# Designing a minibinder against the chromophore lyase CpcS/CpeS

The target is the chromophore lyase CpcS/CpeS: MVIVKHVTEFFEQSFGRWRSQRSGHHLAFSHFEEVRSTIDIEPLTAADPAVAELCHRYGVSAEAITHPFRMRWQGESDWEENATFEGSTVLVPVPDPGDATRGKLLRDQGYAETVAAVGEYAFGPDGTFVLFTDYERASAEERIWFATPNVRFRVSLIRTRDGAGVTTASFSSEIRALAK

The starting minibinder: MSFVERLVLHLYKIMKSFSSDEELVEEFLARLEKVVEESPEGDDPIEVFLELVEIFKEFIEELEKRNQ

Here is the predicted structure of the unmutated complex.
């Protein structure tokens, strides 16, 4: 396991194109889903208008952020016949002052809901990136770790606030590919 | 096939791609299968899911130790 315990190293190692295979379970529908996707993670700068807007919205100084990026995805799900998905979001890591192992992650479109959100991240002692994001009706927990610089794994859990518990669980393998 | 059984198959495919050591892969597969078999009907499938993920992380750590 490649131990990445510093926010800069984690996001630098994340940049690029990834081929993702996700095995998901949607408990509300009692349904298993396989998703294959391509994920592009592109670095941005603090001058990018989307980055600046997020910083302004959440009162975050440009000097407090590191490695802002855009994530784009395009994929197919076996839940519906040849259903395709695509989307993008801008993400802005904001490390806690003096602590490169934890911080906040601003995003203009949330994972569980399509609104802007702020997550809290921390690295565990084994180098796993753990991100928790509260939304209005749900919360999301994501766990990401690298096995090598070119192979990483992701666990995702979505819980509802109405007390139903976990409604979606998934495991993803992500393998670095050549950018087009 | 259940969600956790599909996850075991997904993890097994990954383990085979990471290692040609058939004995090691089969050892970890047996551990994954035992978790599923010992989960009584009605157990929270999320707890089983998380336990399977932890066993998989141990496999990756074992490979790193052996490559040192």
């Amino acid at each position: 396991m490649v131990i990445v315990k510093h926010v800069t190293e984690f996001f630098e190692q994340s940049f690029g194109r990834w081929r993702s295979q996700r095995s998901g379970h949607h408990l509300a529908f009692s349904h298993f889903e396989e998703v294959r996707s391509t994920i592009d993670i592109e670095p941005l700068t603090a001058a990018d208008p989307a980055v600046a807007e997020l910083c302004h919205r959440y009162g975050v100084s440009a000097e407090a952020i590191t490695h802002p990026f855009r994530m784009r995805w395009q994929g197919e799900s076996d839940w519906e016949e040849n259903a395709t998905f695509e989307g993008s979001t801008v993400l802005v890591p904001v490390p806690d002052p003096g602590d490169a192992t934890r911080g906040k992650l601003l995003r203009d479109q949330g994972y569980a809901e399509t609104v802007a959100a702020v997550g809290e991240y921390a690295f565990g002692p084994d180098g796993t990136f753990v991100l928790f994001t509260d939304y209005e009706r749900a919360s999301a927990e994501e766990r990401i770790w690298f096995a090598t610089p070119n192979v990483r794994f992701r666990v995702s859990l979505i819980r509802t606030r109405d007390g139903a518990g976990v409604t979606t669980a998934s495991f993803s393998s992500e393998i670095r590919a050549l950018a087009k | 096939m259940s969600f956790v059984e599909r996850l075991v198959l997904h993890l097994y495919k990954i383990m085979k791609s990471f290692s040609s050591d058939e004995e090691l892969v089969e050892e970890f597969l047996a551990r994954l299968e035992k978790v599923v078999e010992e989960s009584p009907e009605g157990d929270d499938p999320i707890e089983v899911f998380l336990e399977l993920v932890e066993i998989f992380k141990e496999f990756i750590e074992e490979l790193e130790k052996r490559n040192q």

All structures here are computer models, and every effect on binding is predicted by scoring them, not measured.

1. What happens when two of the binder's aromatic rings become smaller aliphatic side chains, in F18V/F49L? The modelled interface deteriorates, and the starting sequence remains the working design. F18, on helix 1, rests against the target's V151 and F153, while F49, on helix 3, covers its V155, L157, S170 and F171. The variant has no reliable placement on the target. Smaller side chains may leave these largely hydrophobic strands poorly covered, though the two changes cannot be judged separately.

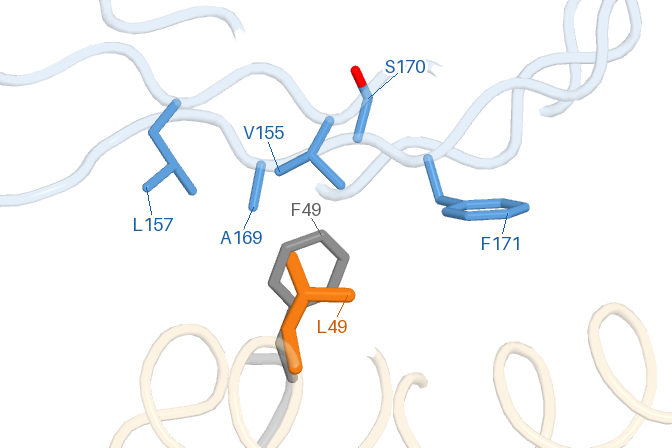
F49L, laid onto the earlier pose, beside target V155, L157 and F171, with the old side chain gray, the new one orange and target residues blue. Throughout, dashed lines are the polar contacts of just the one model drawn; only those that persist from model to model count as bonds in the text.

2. Suppose three rings each gain a hydroxyl, in F3Y/F49Y/F56Y? The prediction is about level, so the working design stays. The binder sits differently, however. Its residue 3 leaves the target's G24, H25, F32 and A169 for A147 and F153, with a backbone hydrogen bond to W145. Y49 hydrogen-bonds to the target backbone at F171 and S172, and Y56 to the target's H25. With the whole pose altered, the tie says little about whether tyrosine fits the original sites.

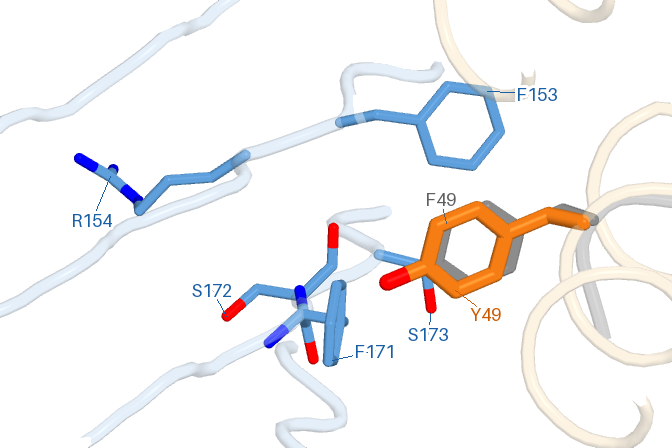
F49Y near target F153, F171 and S172, with the old binder laid onto the new pose.

3. How about enlarging one side chain on helix 1 and trimming another, with F3W/L11A? This variant is predicted to bind more weakly and is dropped. F3 lies against the target's G24, H25 and F32, and L11 against its F171; afterwards, the model finds no dependable pose. Tryptophan could crowd the first site, or alanine could fall short of the second.

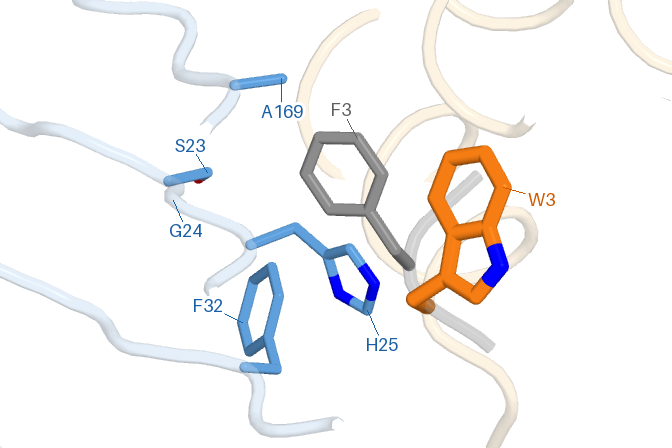
F3W, laid onto the earlier pose, among target G24, H25 and F32.

4. What does a charge reversal paired with a shorter side chain, R6E/L50V, do? It is predicted to impair binding, and the working design is unchanged. The binder's R6 leans on the target's F32, whereas L50 only grazes the target's R143 and L157. No trustworthy pose emerges for the variant. Arginine generally suits an aromatic face better than glutamate does, but valine's poorer fit to helices could also matter.

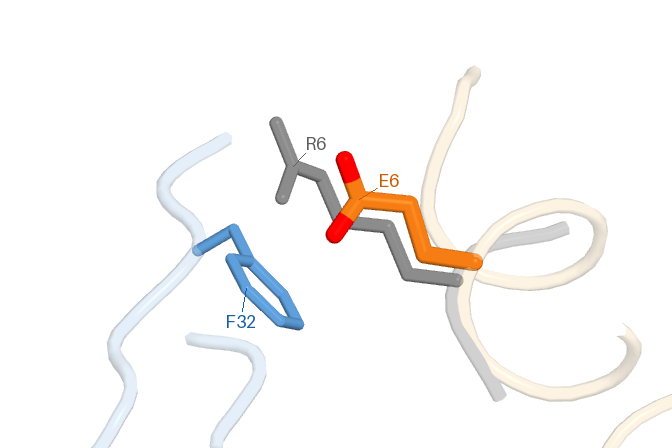
R6E beside target F32.

5. Where does F18Y/P45Y/I60L leave us? Roughly even in the prediction, so it is not adopted. At the start of helix 3, Y45 lies against the target's H25 and L27, where proline only brushed L27. L60 trades the target's M1 and A147 for F153. Meanwhile, Y18 makes lighter contact than F18 did, and the binder's F56 loses the target's F171. Gains and losses may cancel.

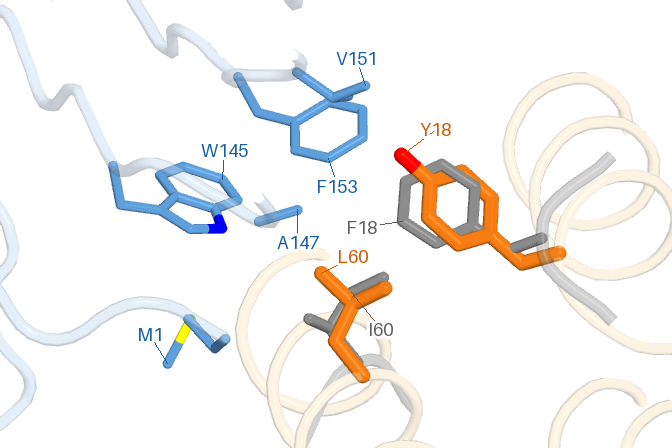
I60L and F18Y near target M1, A147, V151 and F153.

6. And F18Y by itself? The score is essentially unchanged, and F18 stays. Tyrosine merely skims the target's V151, where phenylalanine pressed on both V151 and F153, and the binder's H10 loses contact with the target's Q21. The hydroxyl appears tolerated but brings no advantage.

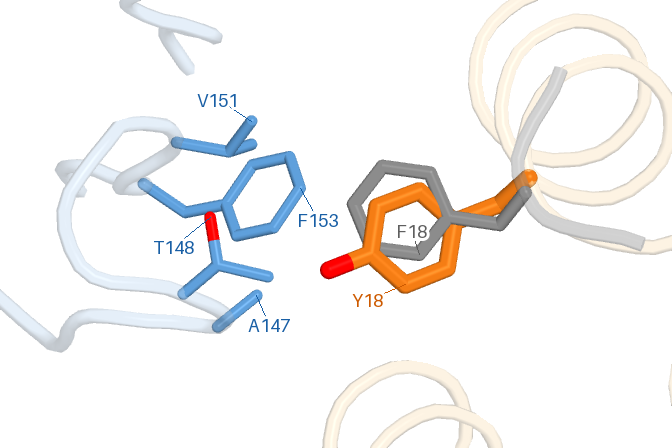
F18Y near target A147, T148, V151 and F153.

7. What follows from changing two neighbors on helix 3, F56L/K57R? The modelled interface improves greatly, and this becomes the working design. L56 keeps the target's F153 and F171 but gives up W145. R57 does what lysine did: it forms a salt bridge with the target's D126, hydrogen-bonds to T128 and lies against W145. Farther away, the binder's R6 gains a salt bridge to the target's D78 and H10 a hydrogen bond to its S173. F3 trades the target's A169 for S23, while F18 and I60 each shed a contact. Perhaps the smaller leucine lets the helices settle, or arginine's broad charged group suits its partners better; neither change is tested alone.

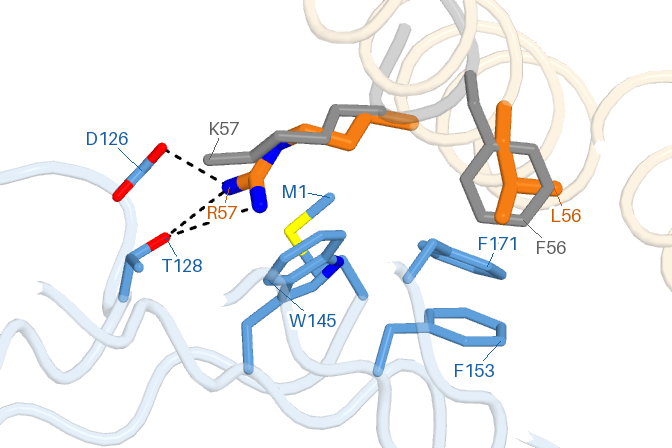
K57R and F56L with target D126, T128, W145, F153 and F171.

8. Near the end of helix 3, what is the effect of E64H? The variant is predicted to bind more tightly and is carried forward. Glutamate touched the target's M1 and hydrogen-bonded to its backbone. Histidine still touches M1 but bonds to the backbone of the target's A147 instead. Anchoring to a strand may be worth more than holding a probably mobile chain end.

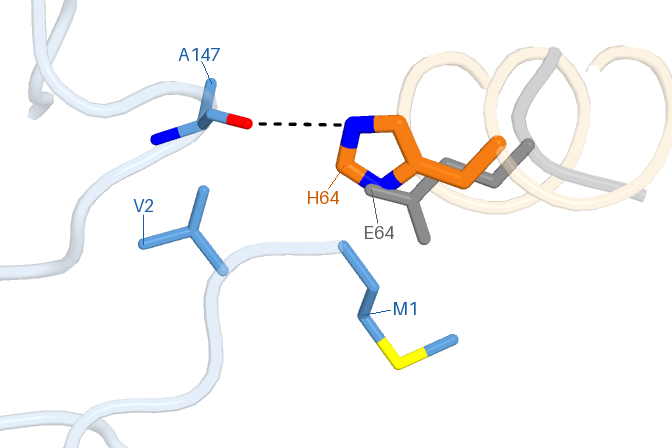
E64H near target M1, V2 and A147.

9. How does the binder respond to the more polar set F3Y/I14R/L50T? It comes out far behind in the prediction and is set aside. F3 had covered the target's S23, G24, H25 and F32, I14 its F153, F171 and S173, and L50 had lightly met its R143 and V155. The variant cannot be placed with confidence. A charge forced into I14's hydrophobic site is a plausible cause, although the other changes may contribute.

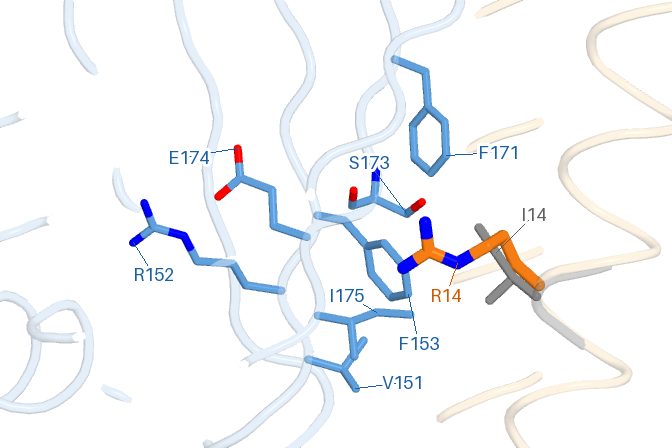
I14R, laid onto the earlier pose, near target F153, F171 and S173.

10. What about S2T/E61A/L63F, near the two ends of the binder? It is superior by the score and becomes the working design. T2 just brushes the target's F32, as serine did, and positions 61 and 63 have no lasting contact with the target before or after. The contacts do not explain the gain. Steadier folding of helix 3 is one possibility.

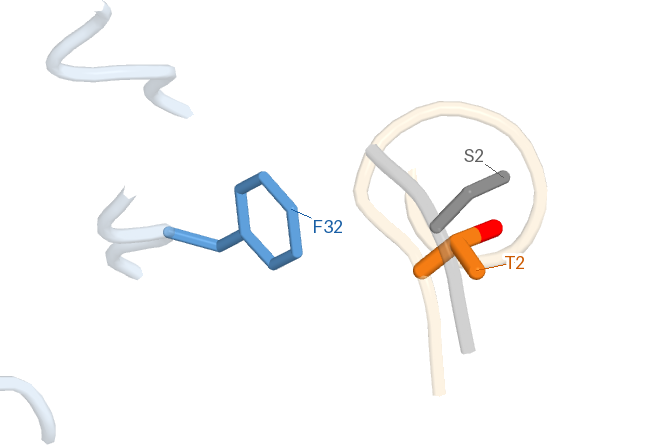
S2T beside target F32.

11. What if the target-facing side of helix 1 takes F3Q/L7K/L11I? The modelled interface deteriorates sharply, so the working design stands. The binder's L7 and L11 both rested on the target's F171, and F3 on the patch around its H25 and F32. No convincing pose remains. Glutamine and lysine interrupt a hydrophobic stripe, which probably costs more than the conservative L11I, though no change is isolated.

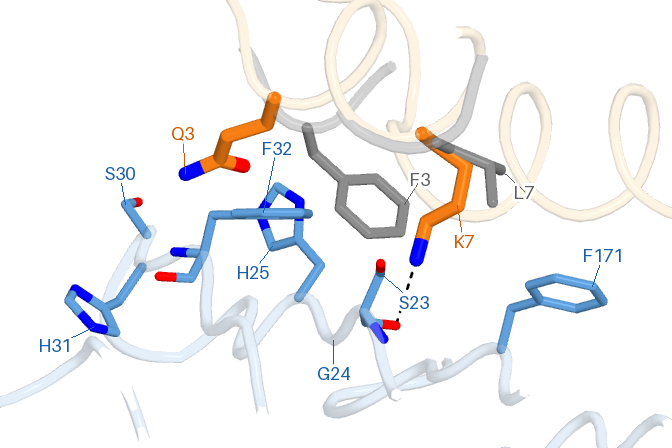
F3Q and L7K near target G24, H25, F32 and F171.

12. Consider L9P/K34G, in helices 1 and 2: what does the model make of it? The variant is predicted to bind much more weakly and is discarded. Neither position holds a steady contact with the target, before or after. Yet the binder's H10 and I14 lose the target's S173, and P45 loses its L27. Proline and glycine both tend to destabilize helices, so the damage is probably indirect.

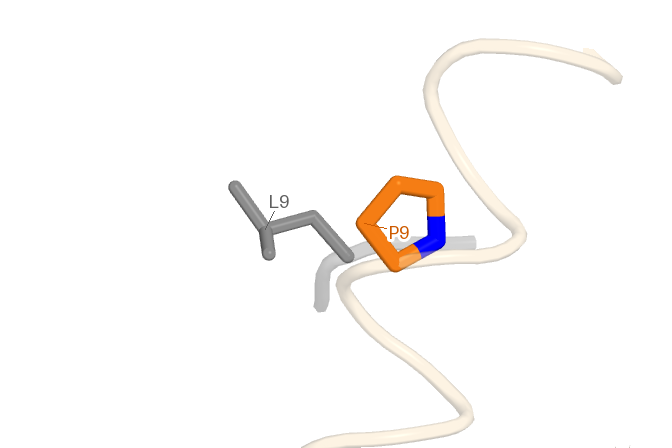
L9P, with no target residue close enough to be drawn.

13. What does L9P do without K34G? It is far inferior by the score, and L9 is retained. Position 9 still stays clear of the target, but its neighbor H10 loses the hydrogen bond to the target's S23 and its contacts with Q21 and F171. New contacts from the binder's F18 to target F153, and from L50 to target L157, do not compensate. Proline alone is enough for a large loss, presumably because it cannot donate the backbone hydrogen bond that the middle of a helix needs.

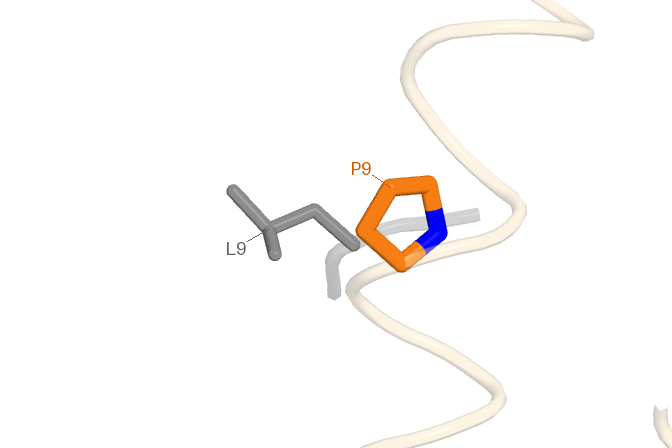
L9P on its own, with no target residue near enough to show.

14. And replacing an existing proline, with P45I? Predicted binding hardly moves, and P45 stays. Both side chains rest on the target's L27, so isoleucine adds no new partner. Proline is usually comfortable in a helix's first turn, which may explain why it is acceptable here.

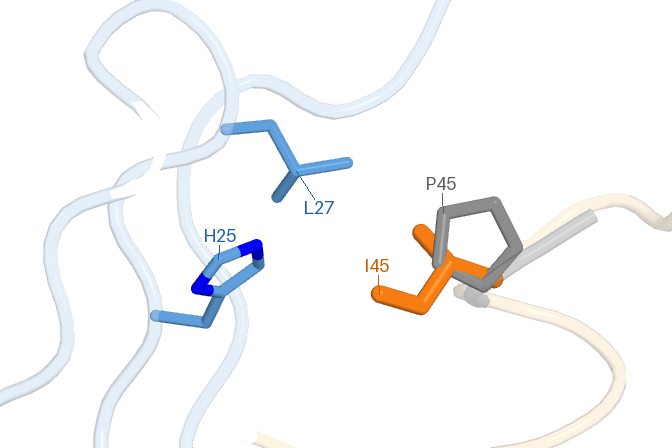
P45I beside target H25 and L27.

15. Do the loop and tail changes E41R/Q68S matter? The variant ties with the working design in the prediction and is not kept. Neither position engages the target consistently in either version, so the reversed charge and the shorter side chain probably just face solvent.

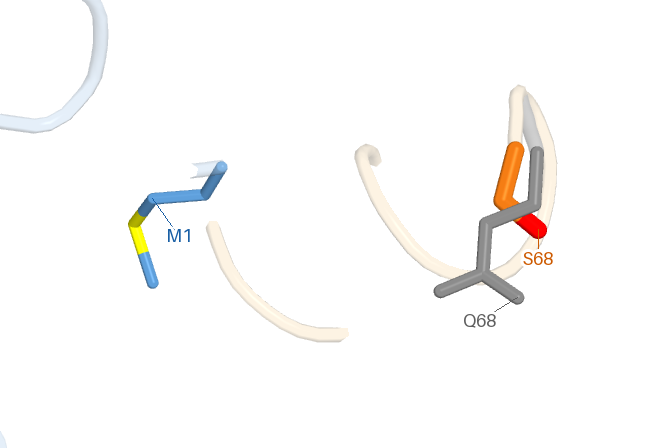
Q68S with target M1.

16. What of a charge reversal on helix 3, E47K? The modelled interface is about the same, and E47 remains. Neither glutamate nor lysine finds a regular partner on the target, which suggests that charge here matters little.

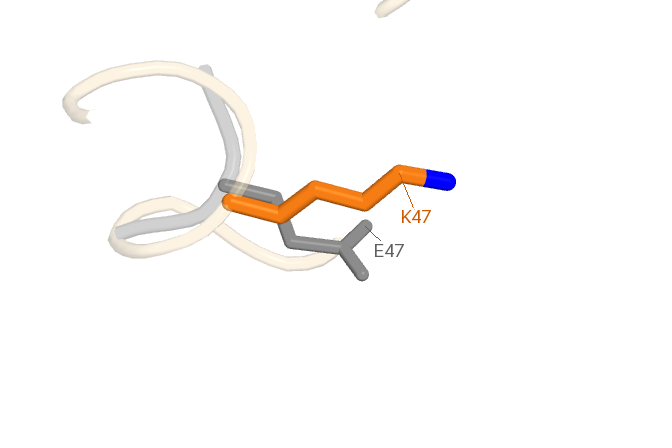
E47K, with no target residue within drawing range.

The best design overall is the one from round 10, carrying S2T/F56L/K57R/E61A/L63F/E64H, and it is predicted to bind far more tightly than the start: MTFVERLVLHLYKIMKSFSSDEELVEEFLARLEKVVEESPEGDDPIEVFLELVEILREFIAEFHKRNQ

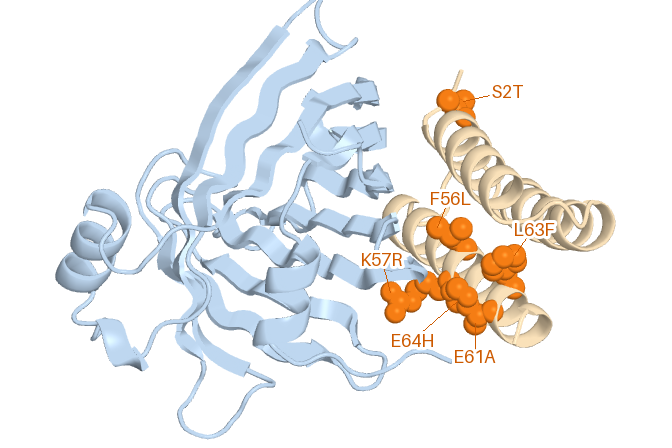
The final complex, with the target pale blue, the binder pale orange and the side chains that differ from the start as orange spheres.

So what does this target want? The predictions favor hydrophobic coverage of its strands by binder helices 1 and 3. The binder's L7, L11, I14, F49, V53, L56 and I60 cover the patch formed by the target's W145, F153, V155 and F171. Around them, the binder's F3 sets a ring against target H25 and F32, F18 sets another against V151, and P45 and I46 offer nonpolar surface to L27.

At the rim, the favored design has well-matched polar partners. The binder's R6 and R57 pair their positive charges with the target's D78 and D126, H10 hydrogen-bonds to its S23 and S173, and H64 to its backbone at A147. Bigger is not always better, since the large gain comes with leucine replacing phenylalanine at 56, alongside arginine at 57.

The predictions argue most clearly against proline within helix 1, even at a position that points away from the target. On the evidence of combined changes, they also disfavor charged or polar residues in the hydrophobic stripe, shrinking F18 and F49 together, and glutamate at 6 with valine at 50. The changes tried at 41, 47 and 68 make little predicted difference.